Substitutions in an antibody Fv modelled against an HTH cro/C1-type domain-containing protein

The target is an HTH cro/C1-type domain-containing protein from Gammaproteobacteria.

Target sequence: MSIEWSDFRIMVKSMADDFGVTLNSIAKHVGVSRQKLNQIMQAGPSEEQRELIAEALGCAGCDLVEIQRQMGELSALEDRTKS

Starting heavy (HC) and light (LC) variable domains, each numbered sequentially: VH: EVQLVQSGAEVKKPGASVKVSCKASGYLYDLFLLYWVRQAPGQGLEWIGEIDLEDGEKNFNEKFKSRATLTVDTSTSTAYLELSSLRSEDTAVYYCARGGLFTYWGQGTLVTVSS VL: DIQMTQSPSSLSASVGDRVTITCKASQNIRQFLAWFQQKPGKAPKGLIRSASKLESGVPSRFSGSGSGTDFTLTISSLQPEDFATYYCQQYYDTVLTFGQGTKVEIK

The two are predicted to dock like this:
């Protein structure tokens, strides 16, 4: 399983926008500064940090890494159907 | 496990400054926002501001922004709140607390401002 | 700033009673609300995060509900050790604010 953390951060931002949640409020929930949240997502958040991020997104218990992987597979499938 | 130990009680005159320390011990001090909260006698809780213990990033309640200074000494894992131009209404117990889950609070520091 | 209004300001109840405390936010804060318990002479203690998630070690008689602007803390069967002041607190905004507190007295 390959994890691209820049894609993870983009996914979290997109989910936050869709759910009406700000990255600032996610940072508060995780207990870090807004700048530190960016660093954590770019470097790869720990399992505990991913659980808190999911909880803040309103998706408690979600596996955000698995969601990212599934979205990547869906994206690859869509690209194959283009001419 | 994180523990927050604060400096002792202070008595100050109006117009003076006070500096309260909060020493974080344990594993997680470098990954947490530290909050400063005060409580005047018989009153509720008031958030003063926050500081990131690793990089010193800060946010303030606007009420305190002109008088409050938040600093951190990473070598001793100690955060400081300095409040200047003290008035009698600044008499309160001052707490530090771990941001996010609020599972760890310091024991509180009573600051008394009287003529 | 987001204003947090608790009601009631105080209440008296008997051991075993169901106690309900409400908290209203001046704007939508989603689920970013915490509840705290404070006993005299002690620092506050976190009870609930994210409106409804109990903190570790908190008795199951405590529960929280709500989202948006209206939130509720419930103690299903009040115990003598639950004599305390309870605060709600929003953490949606950069500036954090508390409710004014609700004092619970045991009769």
């Amino acid at each position: 399983m390959s994890i691209e953390w820049s894609d993870f951060r983009i996914m979290v931002k997109s989910m936050a926008d869709d759910f009406g949640v700000t990255l600032n409020s996610i940072a508060k929930h995780v207990g870090v500064s807004r700048q530190k949240l960016n660093q954590i997502m770019q470097a790869g958040p720990s399992e505990e940090q991913r659980e808190l991020i999911a909880e803040a997104l309103g998706c408690a218990g979600c596996d955000l890494v698995e969601i990212q992987r599934q979205m990547g597979e869906l994206s690859a499938l869509e690209d194959r159907t283009k001419s | 496990e994180v523990q927050l130990v604060q400096s002792g009680a202070e008595v100050k005159k109006p117009g003076a400054s006070v500096k309260v320390s909060c020493k974080a011990s344990g594993y997680l001090y470098d990954l947490f926002l530290l909050y400063w909260v005060r409580q005047a006698p018989g009153q509720g809780l008031e958030w003063i501001g926050e500081i990131d213990l690793e990089d010193g990033e800060k946010n303030f309640n606007e009420k305190f922004k002109s008088r409050a200074t938040l600093t951190v000494d990473t070598s001793t894992s100690t955060a400081y709140l300095e409040l200047s131009s003290l008035r009698s209404e600044d008499t309160a117990v001052y707490y530090c607390a771990r941001g996010g889950l609020f599972t760890y609070w310091g024991q509180g520091t009573l600051v008394t401002v009287s003529s | 700033d987001i204003q947090m209004t608790q009601s009631p300001s105080s209440l008296s109840a008997s051991v075993g009673d169901r106690v309900t405390i409400t908290c209203k936010a001046s704007q939508n804060i989603r689920q970013f609300l915490a509840w705290f318990q404070q006993k005299p002479g002690k620092a506050p203690k976190g009870l609930i995060r994210s409106a409804s998630k109990l903190e570790s070690g908190v008795p199951s008689r405590f529960s929280g509900s709500g989202s948006g602007t209206d939130f509720t803390l419930t103690i299903s069967s009040l115990q003598p050790e639950d004599f305390a002041t309870y605060y709600c607190q929003q953490y949606y905004d950069t500036v954090l604010t508390f409710g004014q507190g609700t004092k619970v007295e045991i009769k």

All structures here are computer models, and their binding effects are predicted rather than measured.

The first step, LC F32V, replaces a CDR-L1 ring that rests against target Val21, Ser25 and Ala56. Scoring this substitution suggests far poorer binding than for the starting design, which remains the parent. The variant has no reliable modelled pose. Valine is probably too short to cover this largely nonpolar patch.

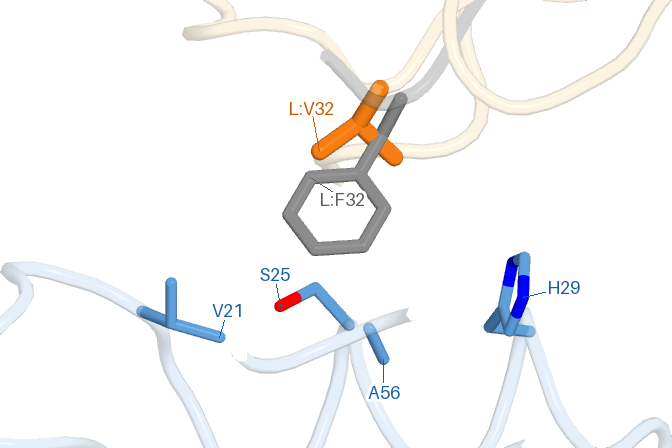
LC F32V is overlaid on the parent's pose near target Val21, Ser25, His29 and Ala56, with the old side chain gray, the new one orange and target residues blue. The close-ups each come from a single predicted structure, whose polar contacts are dashed; the discussion ignores those that don't recur across predictions.

HC G100R alters a CDR-H3 glycine that grazes target Lys28, His29 and Gly31. Upon this substitution, the complex is predicted to form far less readily, and the parent stays. No dependable pose emerges. Arginine may be too bulky here, and it would bring positive charge close to target Lys28.

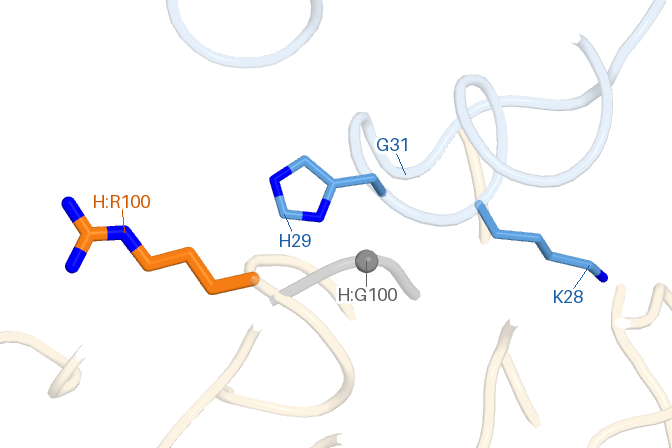
HC G100R is overlaid on the parent's pose near target Lys28, His29 and Gly31.

HC E50P removes a CDR-H2 glutamate that forms a salt bridge with target Lys28. Predicted affinity falls sharply, so the substitution is dropped. The model cannot place the variant with confidence. Losing the lysine's charge partner is a likely cause, and proline may also distort the backbone.

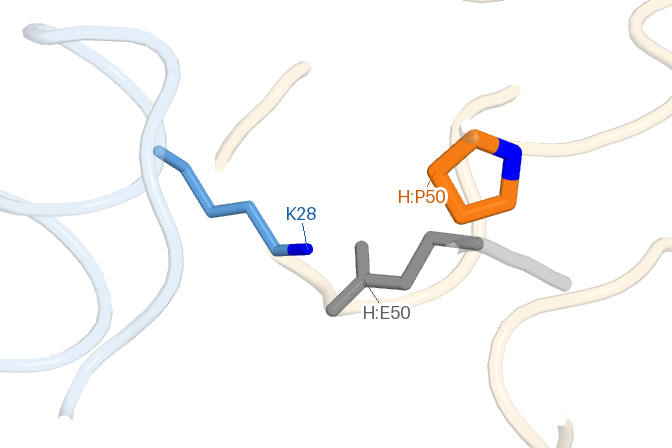
HC E50P is shown with target Lys28.

In CDR-L3, LC Y91Q replaces a tyrosine that lies against target Lys28 and His29 and hydrogen-bonds to the histidine. Scoring suggests poorer binding, and tyrosine is retained. Gln91 only brushes target Lys28. A flexible amide apparently cannot replace a broad ring carrying a well-placed hydroxyl.

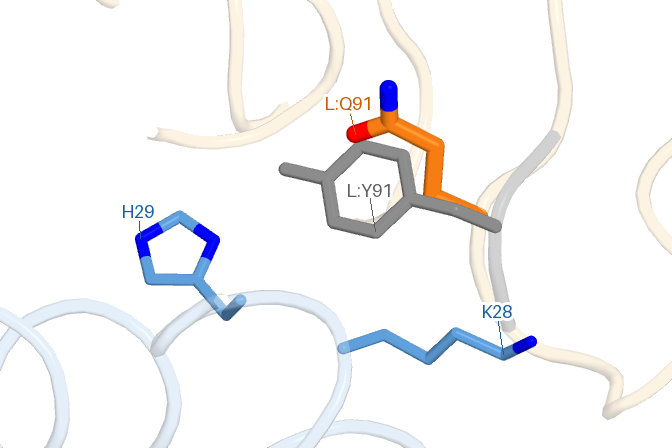
LC Y91Q is shown with target Lys28 and His29.

HC L101R changes a CDR-H3 leucine in marginal contact with target His29 and Leu52. The modelled complex forms about as readily, and the parent is unchanged. Arg101 makes a salt bridge with target Glu48, while HC Asp55 gains a hydrogen bond to target Ser33. The cost of desolvating these groups may offset their pairing.

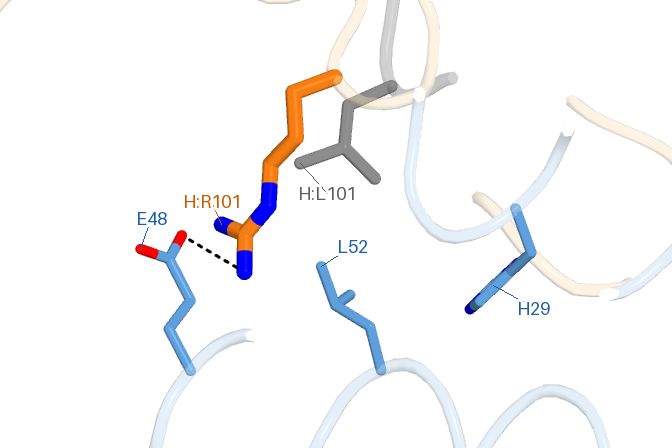
HC L101R is shown with target His29, Glu48 and Leu52.

The next step, HC Y35W, enlarges a CDR-H1 ring that just reaches target Lys28. Computed affinity holds roughly steady, and the substitution is not kept. Trp35 has no persistent target contact, although HC Asp55 again bonds to target Ser33. This position seems to contribute little directly.

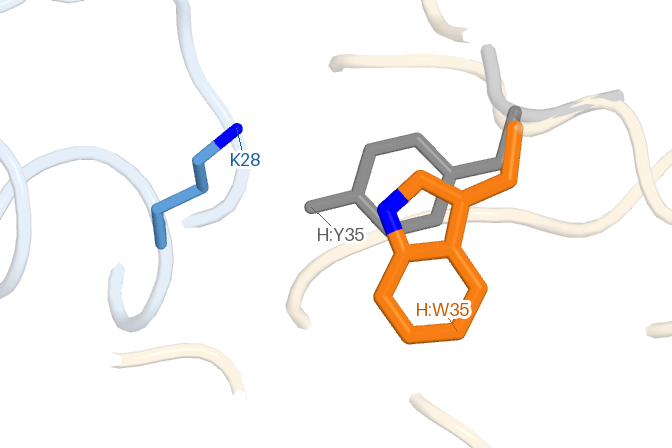
HC Y35W is shown with target Lys28.

HC L31E replaces a CDR-H1 leucine that lightly touches target Gly31 and Val32. Scoring suggests better binding, and the variant becomes the parent. Glu31 hydrogen-bonds to target Gln49. In addition, HC Phe32 settles against target Gly31, and LC Arg30 bonds to the backbone of target Phe19. The carboxylate probably helps by giving an underused position a polar partner.

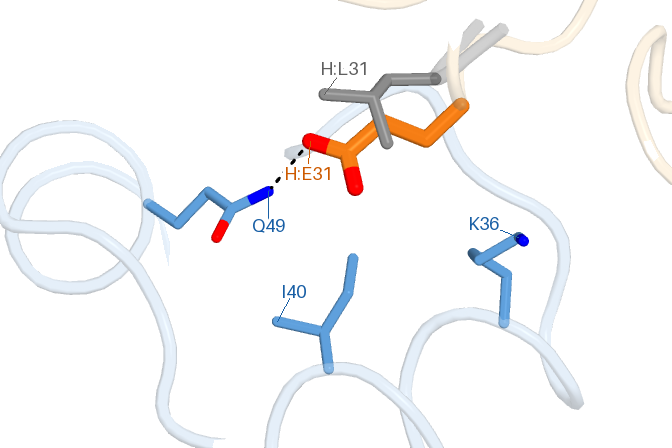
HC L31E is shown with target Lys36, Ile40 and Gln49.

HC F32Y adds a hydroxyl to the neighbouring ring, which now contacts target Gly31. The complex is expected to form about as readily as the parent's, so phenylalanine stays. Tyr32 covers target Gly31 and Val32 and hydrogen-bonds to target Gln49. That bond may add little because HC Glu31 already engages the same glutamine.

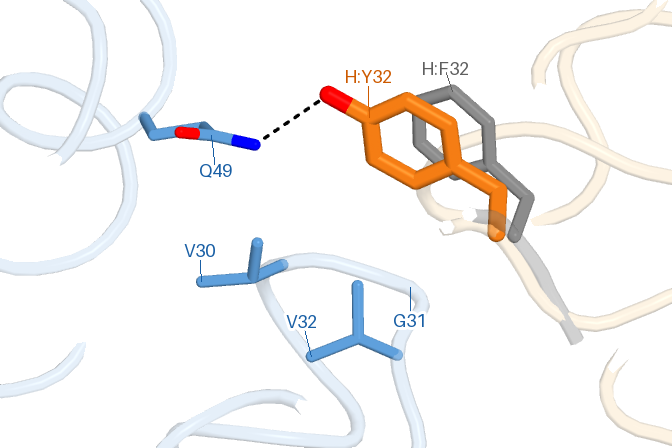
HC F32Y is shown with target Val30, Gly31, Val32 and Gln49.

HC E57Q neutralizes a CDR-H2 glutamate at the edge of target Gln35. Predicted affinity is essentially level, and the parent stands. Gln57 hydrogen-bonds to target Gln35, and LC Gln31 gains a bond to the backbone of target Glu55. Such bonds may merely replace those made with water.

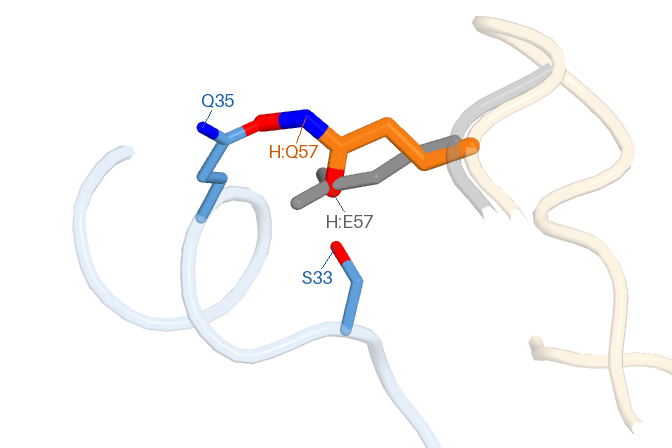
HC E57Q is shown with target Ser33 and Gln35.

HC L101D changes a leucine that has no stable target contact in the current parent. Scoring suggests poorer binding, and the substitution is discarded. Asp101 also finds no partner, and hydrogen bonds are lost from HC Glu31 to target Gln49 and from the LC Tyr92 backbone to target Ser25. Repulsion by target Glu48 is plausible, since arginine here pairs with it and is tolerated.

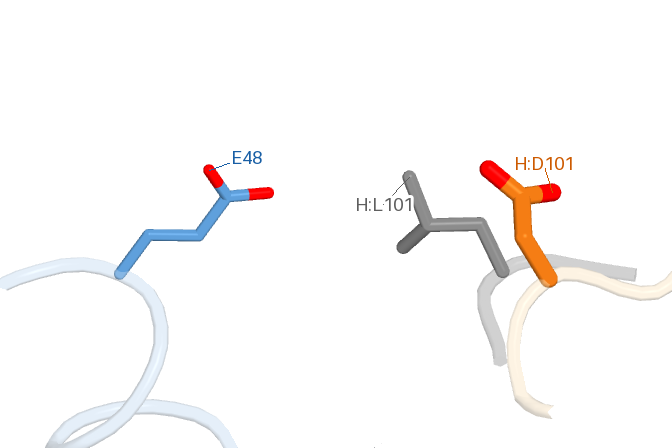
HC L101D is shown with target Glu48.

HC E50Y exchanges the salt-bridge partner of target Lys28 for an aromatic residue. The modelled complex forms far less readily, and glutamate is retained. Tyr50 hardly reaches the lysine. LC Gln31 gains a bond to the target Glu55 backbone, but HC Glu31 loses target Gln49, HC Leu33 loses its packing against target Gly31, and the LC Thr94 backbone releases target Lys28. Together with the proline result, this suggests that the charge pair anchors the surrounding interface.

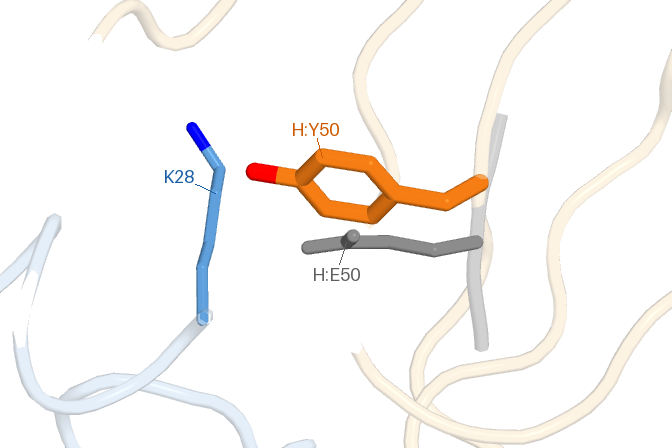
HC E50Y is shown with target Lys28.

LC K53I replaces a CDR-L2 lysine that forms a salt bridge with target Glu55 in the starting design but only leans against it in the parent. Predicted affinity rises, and this variant becomes the parent. Ile53 keeps that contact, and the HC Glu31 backbone gains a hydrogen bond to target Lys36. Isoleucine may supply similar packing without the cost of shielding a charge from water.

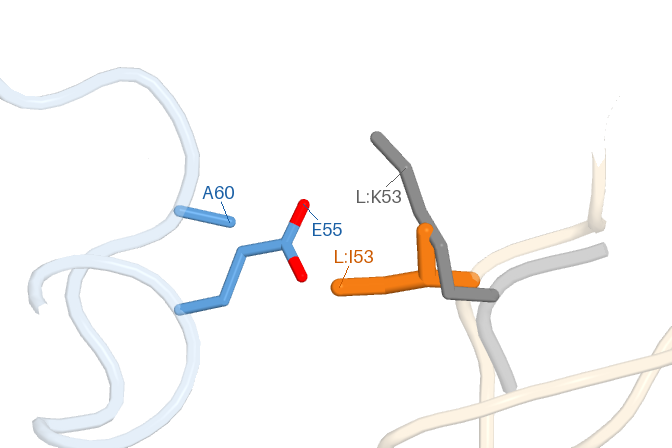
LC K53I is shown with target Glu55 and Ala60.

LC Q31R changes a CDR-L1 glutamine that hydrogen-bonds to the backbone of target Ala56. Scoring suggests nearly unchanged binding, and the parent is kept. Arg31 holds no lasting contact, and the backbones of HC Glu31 and LC Tyr92 lose their bonds to target Lys36 and Ser25, respectively. These bonds appear to be dispensable.

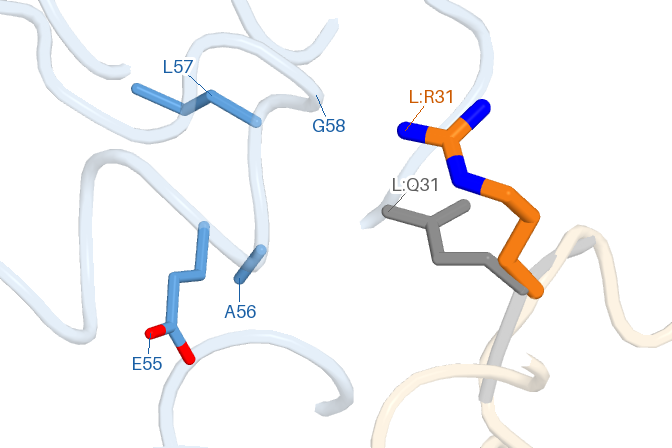
LC Q31R is shown with target Glu55, Ala56, Leu57 and Gly58.

LC Y91S shortens the tyrosine that packs against target Lys28 and His29 and bonds to the latter. The complex is predicted to form less readily, so tyrosine remains. Ser91 only skims target Ser25, Lys28 and His29. LC Arg49 shifts its packing from target His29 to Glu55, LC Phe32 meets target His29, and HC Arg98 pairs with target Glu48, while the HC Glu31 backbone loses target Lys36. As with glutamine, a smaller polar residue seems unable to stand in for the ring.

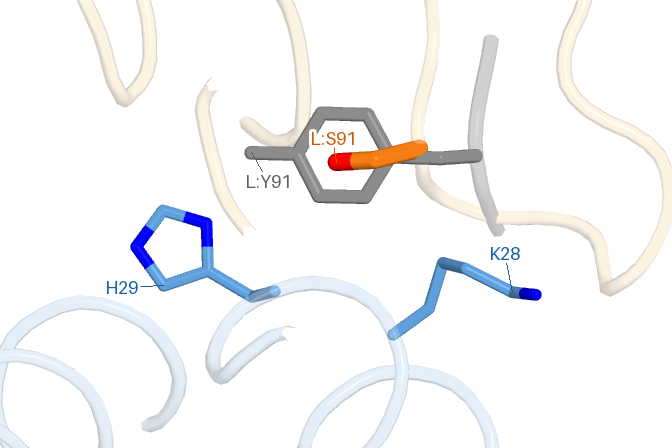
LC Y91S is shown with target Lys28 and His29.

HC D30L replaces a CDR-H1 aspartate in faint contact with target Lys36. Computed affinity stays about the same, and the substitution is not adopted. Leu30 is equally marginal, and the HC Glu31 backbone loses its bond to that lysine. The position is probably too peripheral for this change to matter.

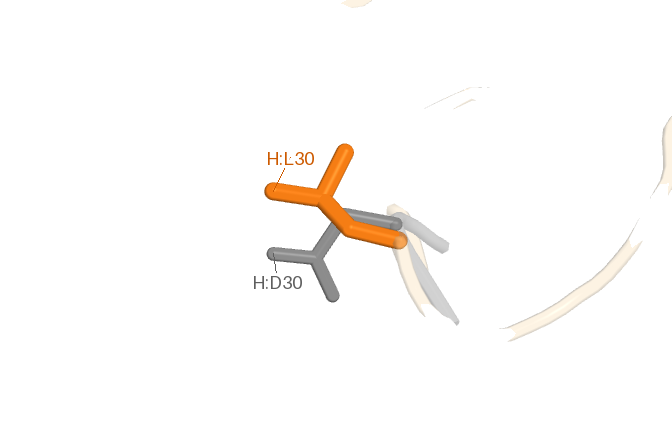
HC D30L is shown with no target residue close enough to be drawn.

The best design carries HC L31E and LC K53I. It has a confidently modelled interface and is predicted to bind far better than the starting design.

Final sequences: VH: EVQLVQSGAEVKKPGASVKVSCKASGYLYDEFLLYWVRQAPGQGLEWIGEIDLEDGEKNFNEKFKSRATLTVDTSTSTAYLELSSLRSEDTAVYYCARGGLFTYWGQGTLVTVSS VL: DIQMTQSPSSLSASVGDRVTITCKASQNIRQFLAWFQQKPGKAPKGLIRSASILESGVPSRFSGSGSGTDFTLTISSLQPEDFATYYCQQYYDTVLTFGQGTKVEIK

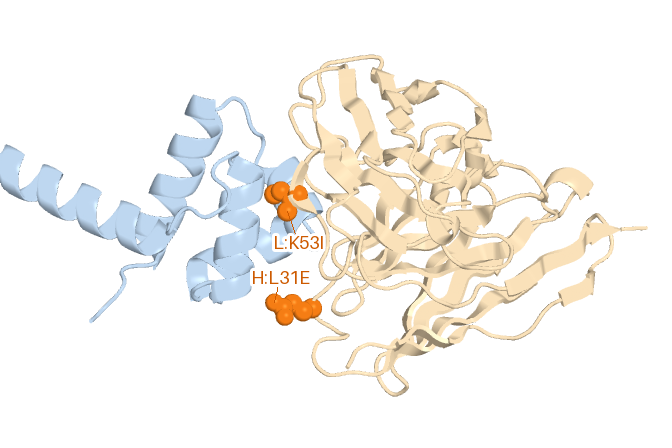
The final complex is shown with the target pale blue, the binder pale orange and the side chains that differ from the start as orange spheres.

The predictions favor a binder built around target Lys28 and His29, with an acidic side chain at HC 50, tyrosine at LC 91 and the small glycine at HC 100. They also favor a large hydrophobic ring at LC 32, over target Val21, Ser25 and Ala56. Glutamate at HC 31, reaching target Gln49, and isoleucine at LC 53, against target Glu55, each improve predicted binding. Other modelled contacts are not tested by substitution: HC Leu33 lies along target Gly31 to Ser33, HC Asp52 and Glu54 pair with target Lys36, and LC Arg49 pairs with target Glu55.

The models argue against shrinking the rings at LC 32 and LC 91, removing the charge at HC 50, crowding HC 100 with arginine, or placing an acid at HC 101 near target Glu48. Added polar contacts at HC 32, HC 57 and HC 101 bring no clear predicted gain.